Researcher: The target is a helix-turn-helix transcriptional regulator from Corynebacterium matruchotii. Where does the 74-residue minibinder sit on it?

Target sequence: MESPDLIALRRMLGRAIKQARVQAQLSQAEVARRMNVPQSWVSNVETAVRRIDVVEAWMLADILGVDLTDLRSFVMNDEDKNIDS

Starting binder: MSYDELLRRLEEKIREKYPPEMQERMIRVVRKIVEKMKKGKDFVEFLVALVEESIKEGVSLEVLFRVFEDVLQQ

A model of the two together, with the target as the first chain:
């Protein structure tokens, strides 16, 4: 059973991934194609339905044009002013 | 890349760039973290574990993040 802190962090990560994708001007379908996964995989990651491991986070960071540390900083930052597109 | 290959590269990078005393502590940290990842821990759990081990072993979080980044962001 996950702690509430982990649940919140996973939601923040999903939002950070979506924000990075939108800033890179990539569709979910395009990210899915580059990851070699179904589009639903990307949607599920962005909504925190699906968890990602470190390797998947690295691959996403590369595709989205952000450093792995950018994903860490965004997750550790409670201030998320960007609204869903 | 498999987690066994990730660990091999992490240990190699640590031995290449860091002094022996620091190497020993860093290798203990990365081994524990990779073992958690092999057991299905996700990226968020990795971040939490990294903070916890940084405090436990007295290795700065920035150093630990840097070595993982160096291996993963090639």
């Amino acid at each position: 059973m996950e702690s509430p802190d982990l649940i919140a962090l996973r939601r923040m990560l999903g939002r950070a991934i979506k924000q990075a994708r939108v800033q890179a001007q990539l569709s979910q379908a395009e990210v899915a194609r580059r990851m070699n996964v179904p589009q639903s995989w990307v949607s599920n990651v962005e909504t925190a339905v699906r968890r990602i491991d470190v390797v998947e986070a690295w691959m996403l960071a590369d595709i989205l044009g952000v450093d792995l540390t950018d994903l860490r900083s965004f997750v550790m930052n409670d201030e998320d002013k960007n609204i869903d597109s | 890349m498999s987690y066994d290959e990730l660990l091999r590269r992490l240990e190699e990078k640590i031995r290449e760039k860091y002094p022996p005393e620091m190497q020993e502590r860093m290798i203990r940290v990365v081994r524990k973290i990779v073992e958690k990842m092999k057991k299905g821990k996700d990226f968020v759990e990795f971040l939490v574990a990294l903070v916890e081990e940084s405090i436990k072993e007295g290795v700065s979080l920035e150093v630990l993040f840097r070595v993982f980044e160096d291996v993963l962001q090639q």

Modeller: On a mostly helical surface, where the target's nonpolar Leu9, Leu13, Val54, Trp58 and Leu68 lie among Arg10, Arg51 and Arg72. The binder mainly uses helices 3 and 4 and the loop before helix 3. All structures and outcomes here are predictions, with no measurements behind them.

Researcher: With the start as our reference, what does E62Q in helix 4 do?

Modeller: It is predicted to be harmless, and the reference stays. The binder's Glu62 only grazes target Arg72, and glutamine makes no lasting contact, so there seems little to lose.

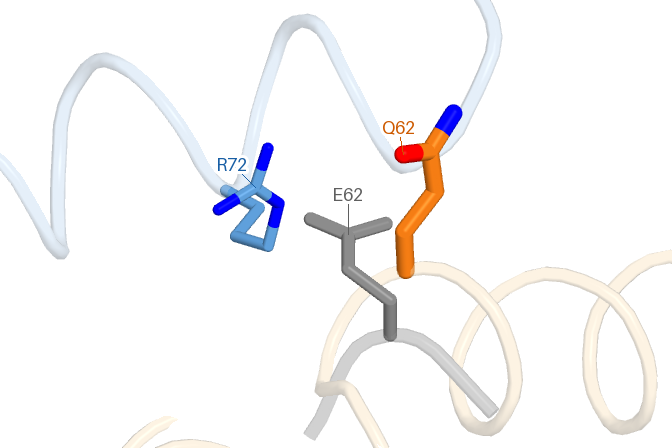
E62Q near target Arg72, with the old side chain gray, the new one orange and the target blue. Here and below, any dashes link polar atoms that lie close in one sampled model; some don't hold up in repeat predictions, and the text doesn't count them.

Researcher: What about V44W in helix 3?

Modeller: That is a much poorer predicted binder. Valine nestles against the target's Leu9, Arg10 and Leu13, whereas the tryptophan variant has no reliable placement. The large ring probably doesn't fit.

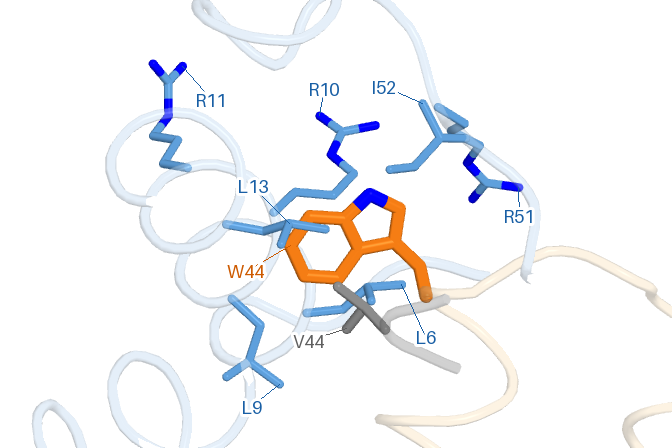
V44W with target residues including Leu9, Arg10 and Leu13.

Researcher: And V44L?

Modeller: The modelled interaction gets weaker. Leucine keeps valine's partners and also reaches target Leu6, but the binder's Glu45 now lies near the like-charged target Glu2. Extra length may disturb how the helix sits.

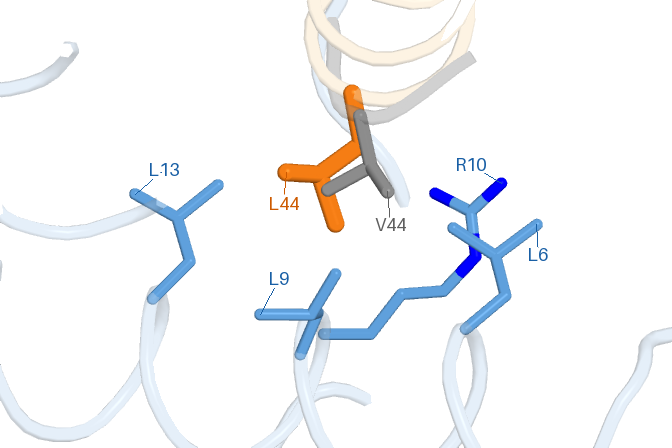
V44L with target Leu6, Leu9, Arg10 and Leu13.

Researcher: How does V44F fare?

Modeller: It is strongly disfavored by the calculation. Valine's packing gives way to an uncertain binding position, again suggesting limited room.

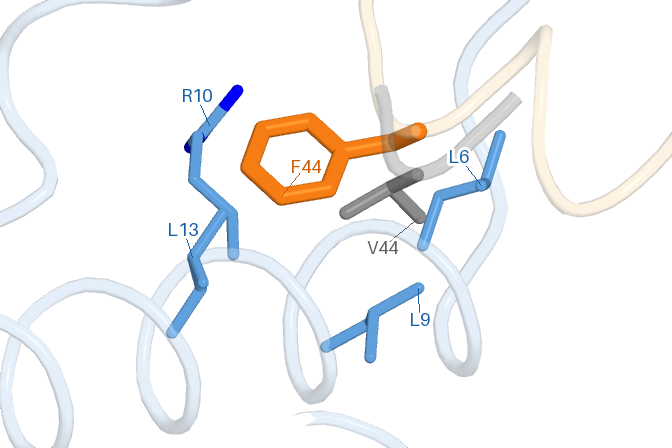
V44F beside target Leu6, Leu9, Arg10 and Leu13.

Researcher: What does K41I do in the loop before helix 3?

Modeller: It is predicted to be helpful, and this variant becomes the reference. Lysine and isoleucine both merely brush target Asp53, so the contacts don't explain the gain.

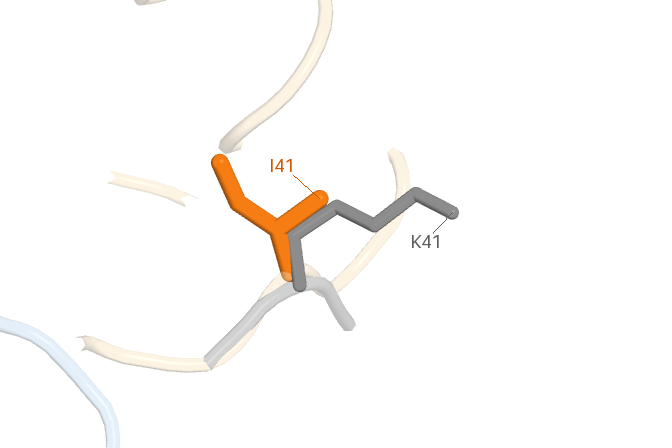
K41I, with no target residue near enough to draw.

Researcher: And F43R in helix 3?

Modeller: That mutation is predicted to be very damaging. Phenylalanine lies against the target's Leu13, Ile52, Val54, Ala57 and Leu68, and shares a backbone hydrogen bond with Ile52. With arginine, no dependable complex emerges, plausibly because burying a charge there is costly.

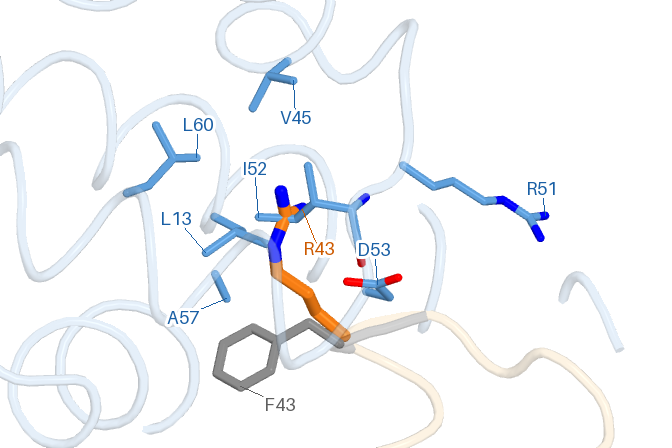
F43R laid onto the reference pose, with target residues including Leu13, Ile52 and Ala57.

Researcher: What happens with D42Y in the loop?

Modeller: The modelled interaction gets far weaker. Aspartate forms salt bridges with target Arg10 and Arg51, while neutral tyrosine just rests against Arg51 and Ile52. The binder's Glu45 also loses its bridge to Arg10. Packing seems a poor substitute for this charge pairing.

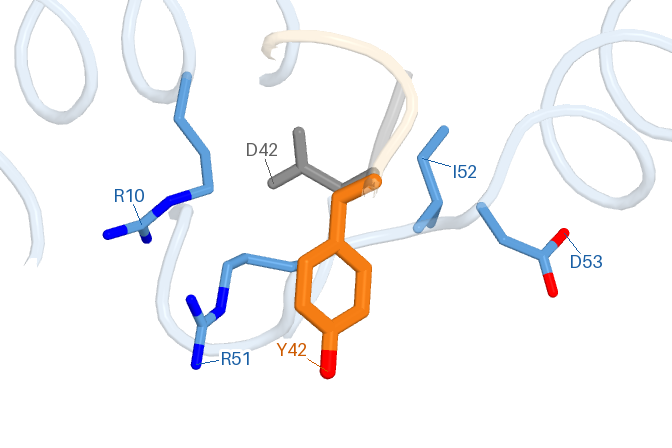
D42Y with target Arg10, Arg51, Ile52 and Asp53.

Researcher: How about E62L in helix 4?

Modeller: It is predicted to be tolerated, leaving the reference unchanged. In this reference Glu62 forms a salt bridge with target Arg72. Leucine leans on that arginine instead, and binder Leu61 meets target Met76, perhaps an even trade.

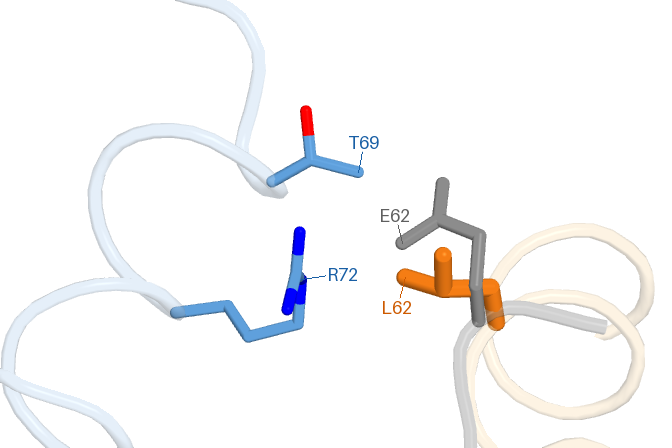
E62L with target Thr69 and Arg72.

Researcher: And its neighbour, L61D?

Modeller: This is a much better predicted binder and becomes the reference, keeping K41I. Leucine hardly reaches target Arg72, but aspartate forms a salt bridge with it, and binder Glu62 now packs against it too. The new charge pair is the likely reason.

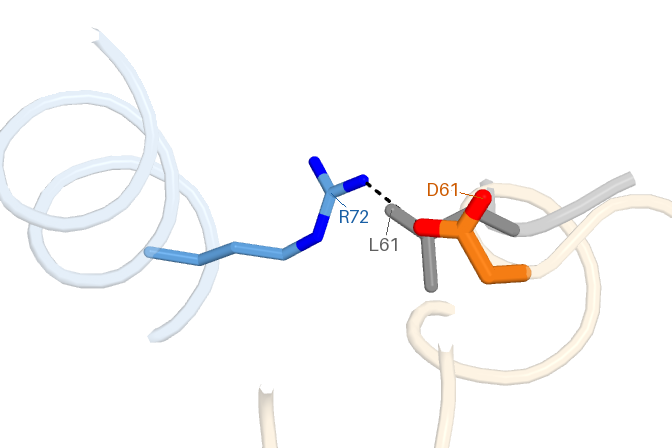
L61D beside target Arg72.

Researcher: Back in the loop, what does I41W do?

Modeller: The calculation disfavors it, so Ile41 stays. Tryptophan, like isoleucine, only skims target Asp53, and the contacts leave the loss unexplained.

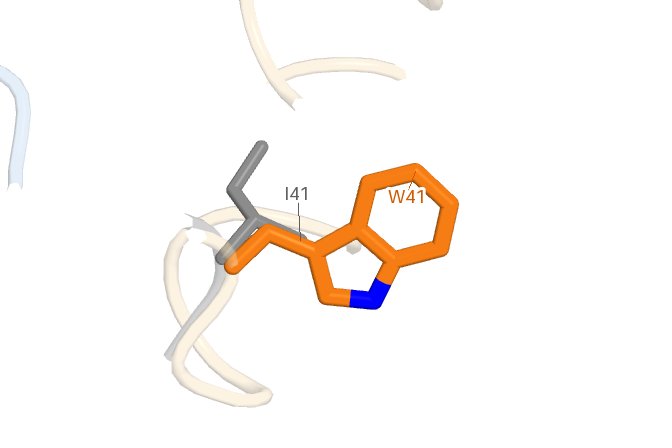
I41W, with no target residue close enough to show.

Researcher: What about A49D in helix 3?

Modeller: The modelled interaction is about the same, and the mutation isn't kept. Neither side chain holds a steady contact with the target, which may be why the added charge matters little.

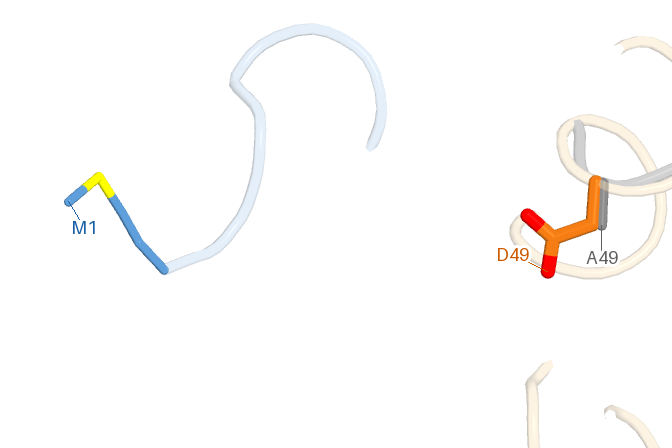
A49D with target Met1.

Researcher: And D61A in helix 4?

Modeller: It is predicted to be harmful. The salt bridge to target Arg72 disappears, alanine settles against target Met76, and the binder shifts, rearranging other contacts. That supports a role for the carboxylate in positioning the binder.

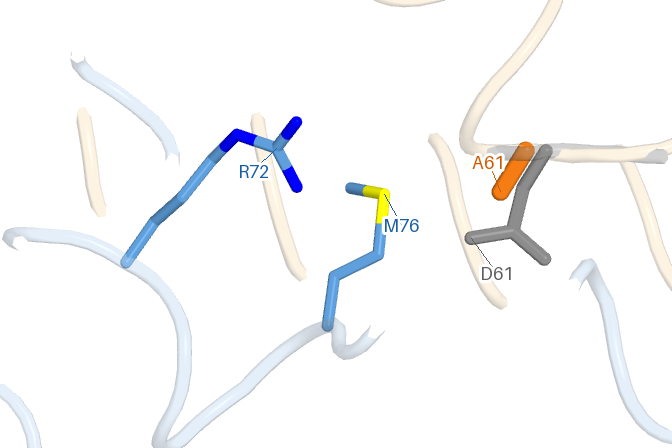
D61A with target Arg72 and Met76.

Researcher: How does L47Y in helix 3 compare?

Modeller: It gives a poorer predicted binder. Both side chains touch target Arg72, Val75 and Met76, but with tyrosine, binder Glu69 loses its hydrogen bonds to target Thr69, and binder Glu62 stops packing against Arg72. The bulkier ring may nudge helix 4.

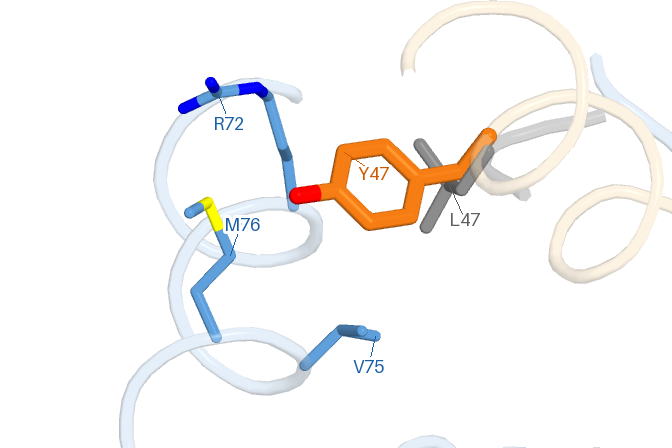
L47Y with target Arg72, Val75 and Met76.

Researcher: What does F65L in helix 4 do?

Modeller: It is predicted to be advantageous and joins K41I and L61D in the reference. Leucine keeps phenylalanine's contacts with target Leu68 and Arg72 but leaves Thr69. Binder Phe43 now reaches target Asp53 and Leu71, while binder Glu69 trades its hydrogen bonds to Thr69 for contact with target Asp67. A smaller side chain may let the surfaces settle together.

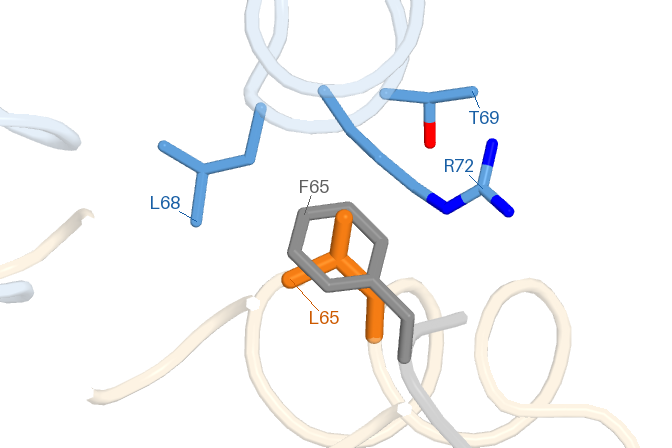
F65L with target Leu68, Thr69 and Arg72.

Researcher: And I41L in the loop?

Modeller: That is predicted to be harmless, and Ile41 remains. These similar side chains both make only glancing contact with target Asp53.

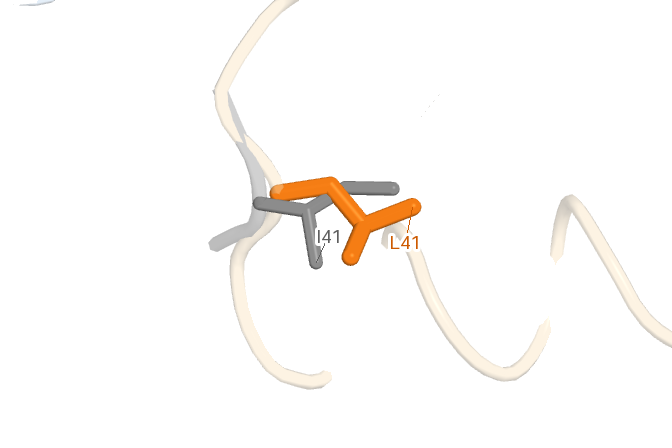
I41L, with no target residue within drawing range.

Researcher: What about E62R in helix 4?

Modeller: The calculation has no real preference, so the reference holds. Glutamate here rests on target Thr69, whereas arginine lies against target Arg72. That packing may offset the repulsion between like charges.

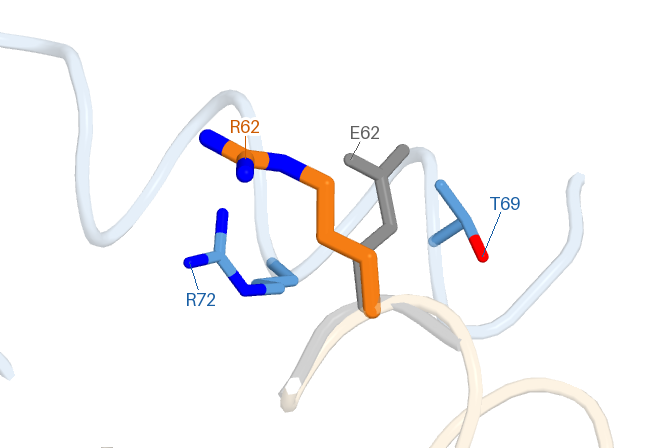
E62R with target Thr69 and Arg72.

Researcher: And D42R in the loop?

Modeller: The modelled interaction weakens, so Asp42 stays. Arginine touches target Arg51, Ile52 and Asp53 but forfeits aspartate's salt bridges to Arg10 and Arg51. As with tyrosine, losing the negative charge is the probable cost.

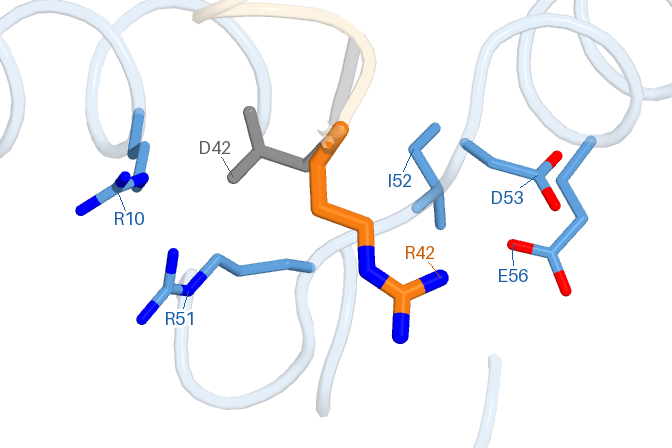
D42R with target residues including Arg10, Arg51 and Asp53.

Researcher: Which design comes out best overall?

Modeller: The one carrying K41I, L61D and F65L. It is a far better predicted binder than the start, with a confidently modelled interface.

Final binder: MSYDELLRRLEEKIREKYPPEMQERMIRVVRKIVEKMKKGIDFVEFLVALVEESIKEGVSDEVLLRVFEDVLQQ

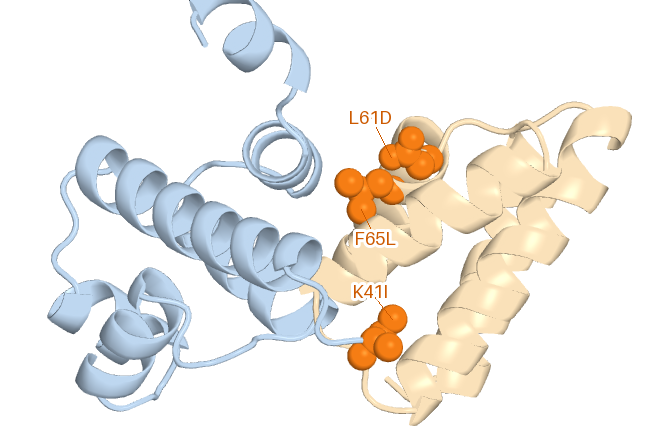
The final complex, with the target pale blue, the binder pale orange and side chains that differ from the start as orange spheres.

Researcher: So what does this target want from a binder?

Modeller: The predictions favor a closely fitted nonpolar centre flanked by acidic residues. On the binder's helix 3, that means aromatic Phe43, small Val44 and aliphatic Leu47. On helix 4, leucine is preferred to phenylalanine at 65, while Leu72 and Gln73, both untested, cover target Trp58. Binder Asp42 pairs with target Arg10 and Arg51, and binder Asp61 with target Arg72.

Binder position 41 does better with isoleucine or leucine than with lysine or tryptophan, for reasons the contacts don't reveal, and positions 49 and 62 accept the mutations tried. The predictions argue against enlarging 44, putting arginine at 43 or tyrosine at 47, and removing the negative charge at 42 or 61.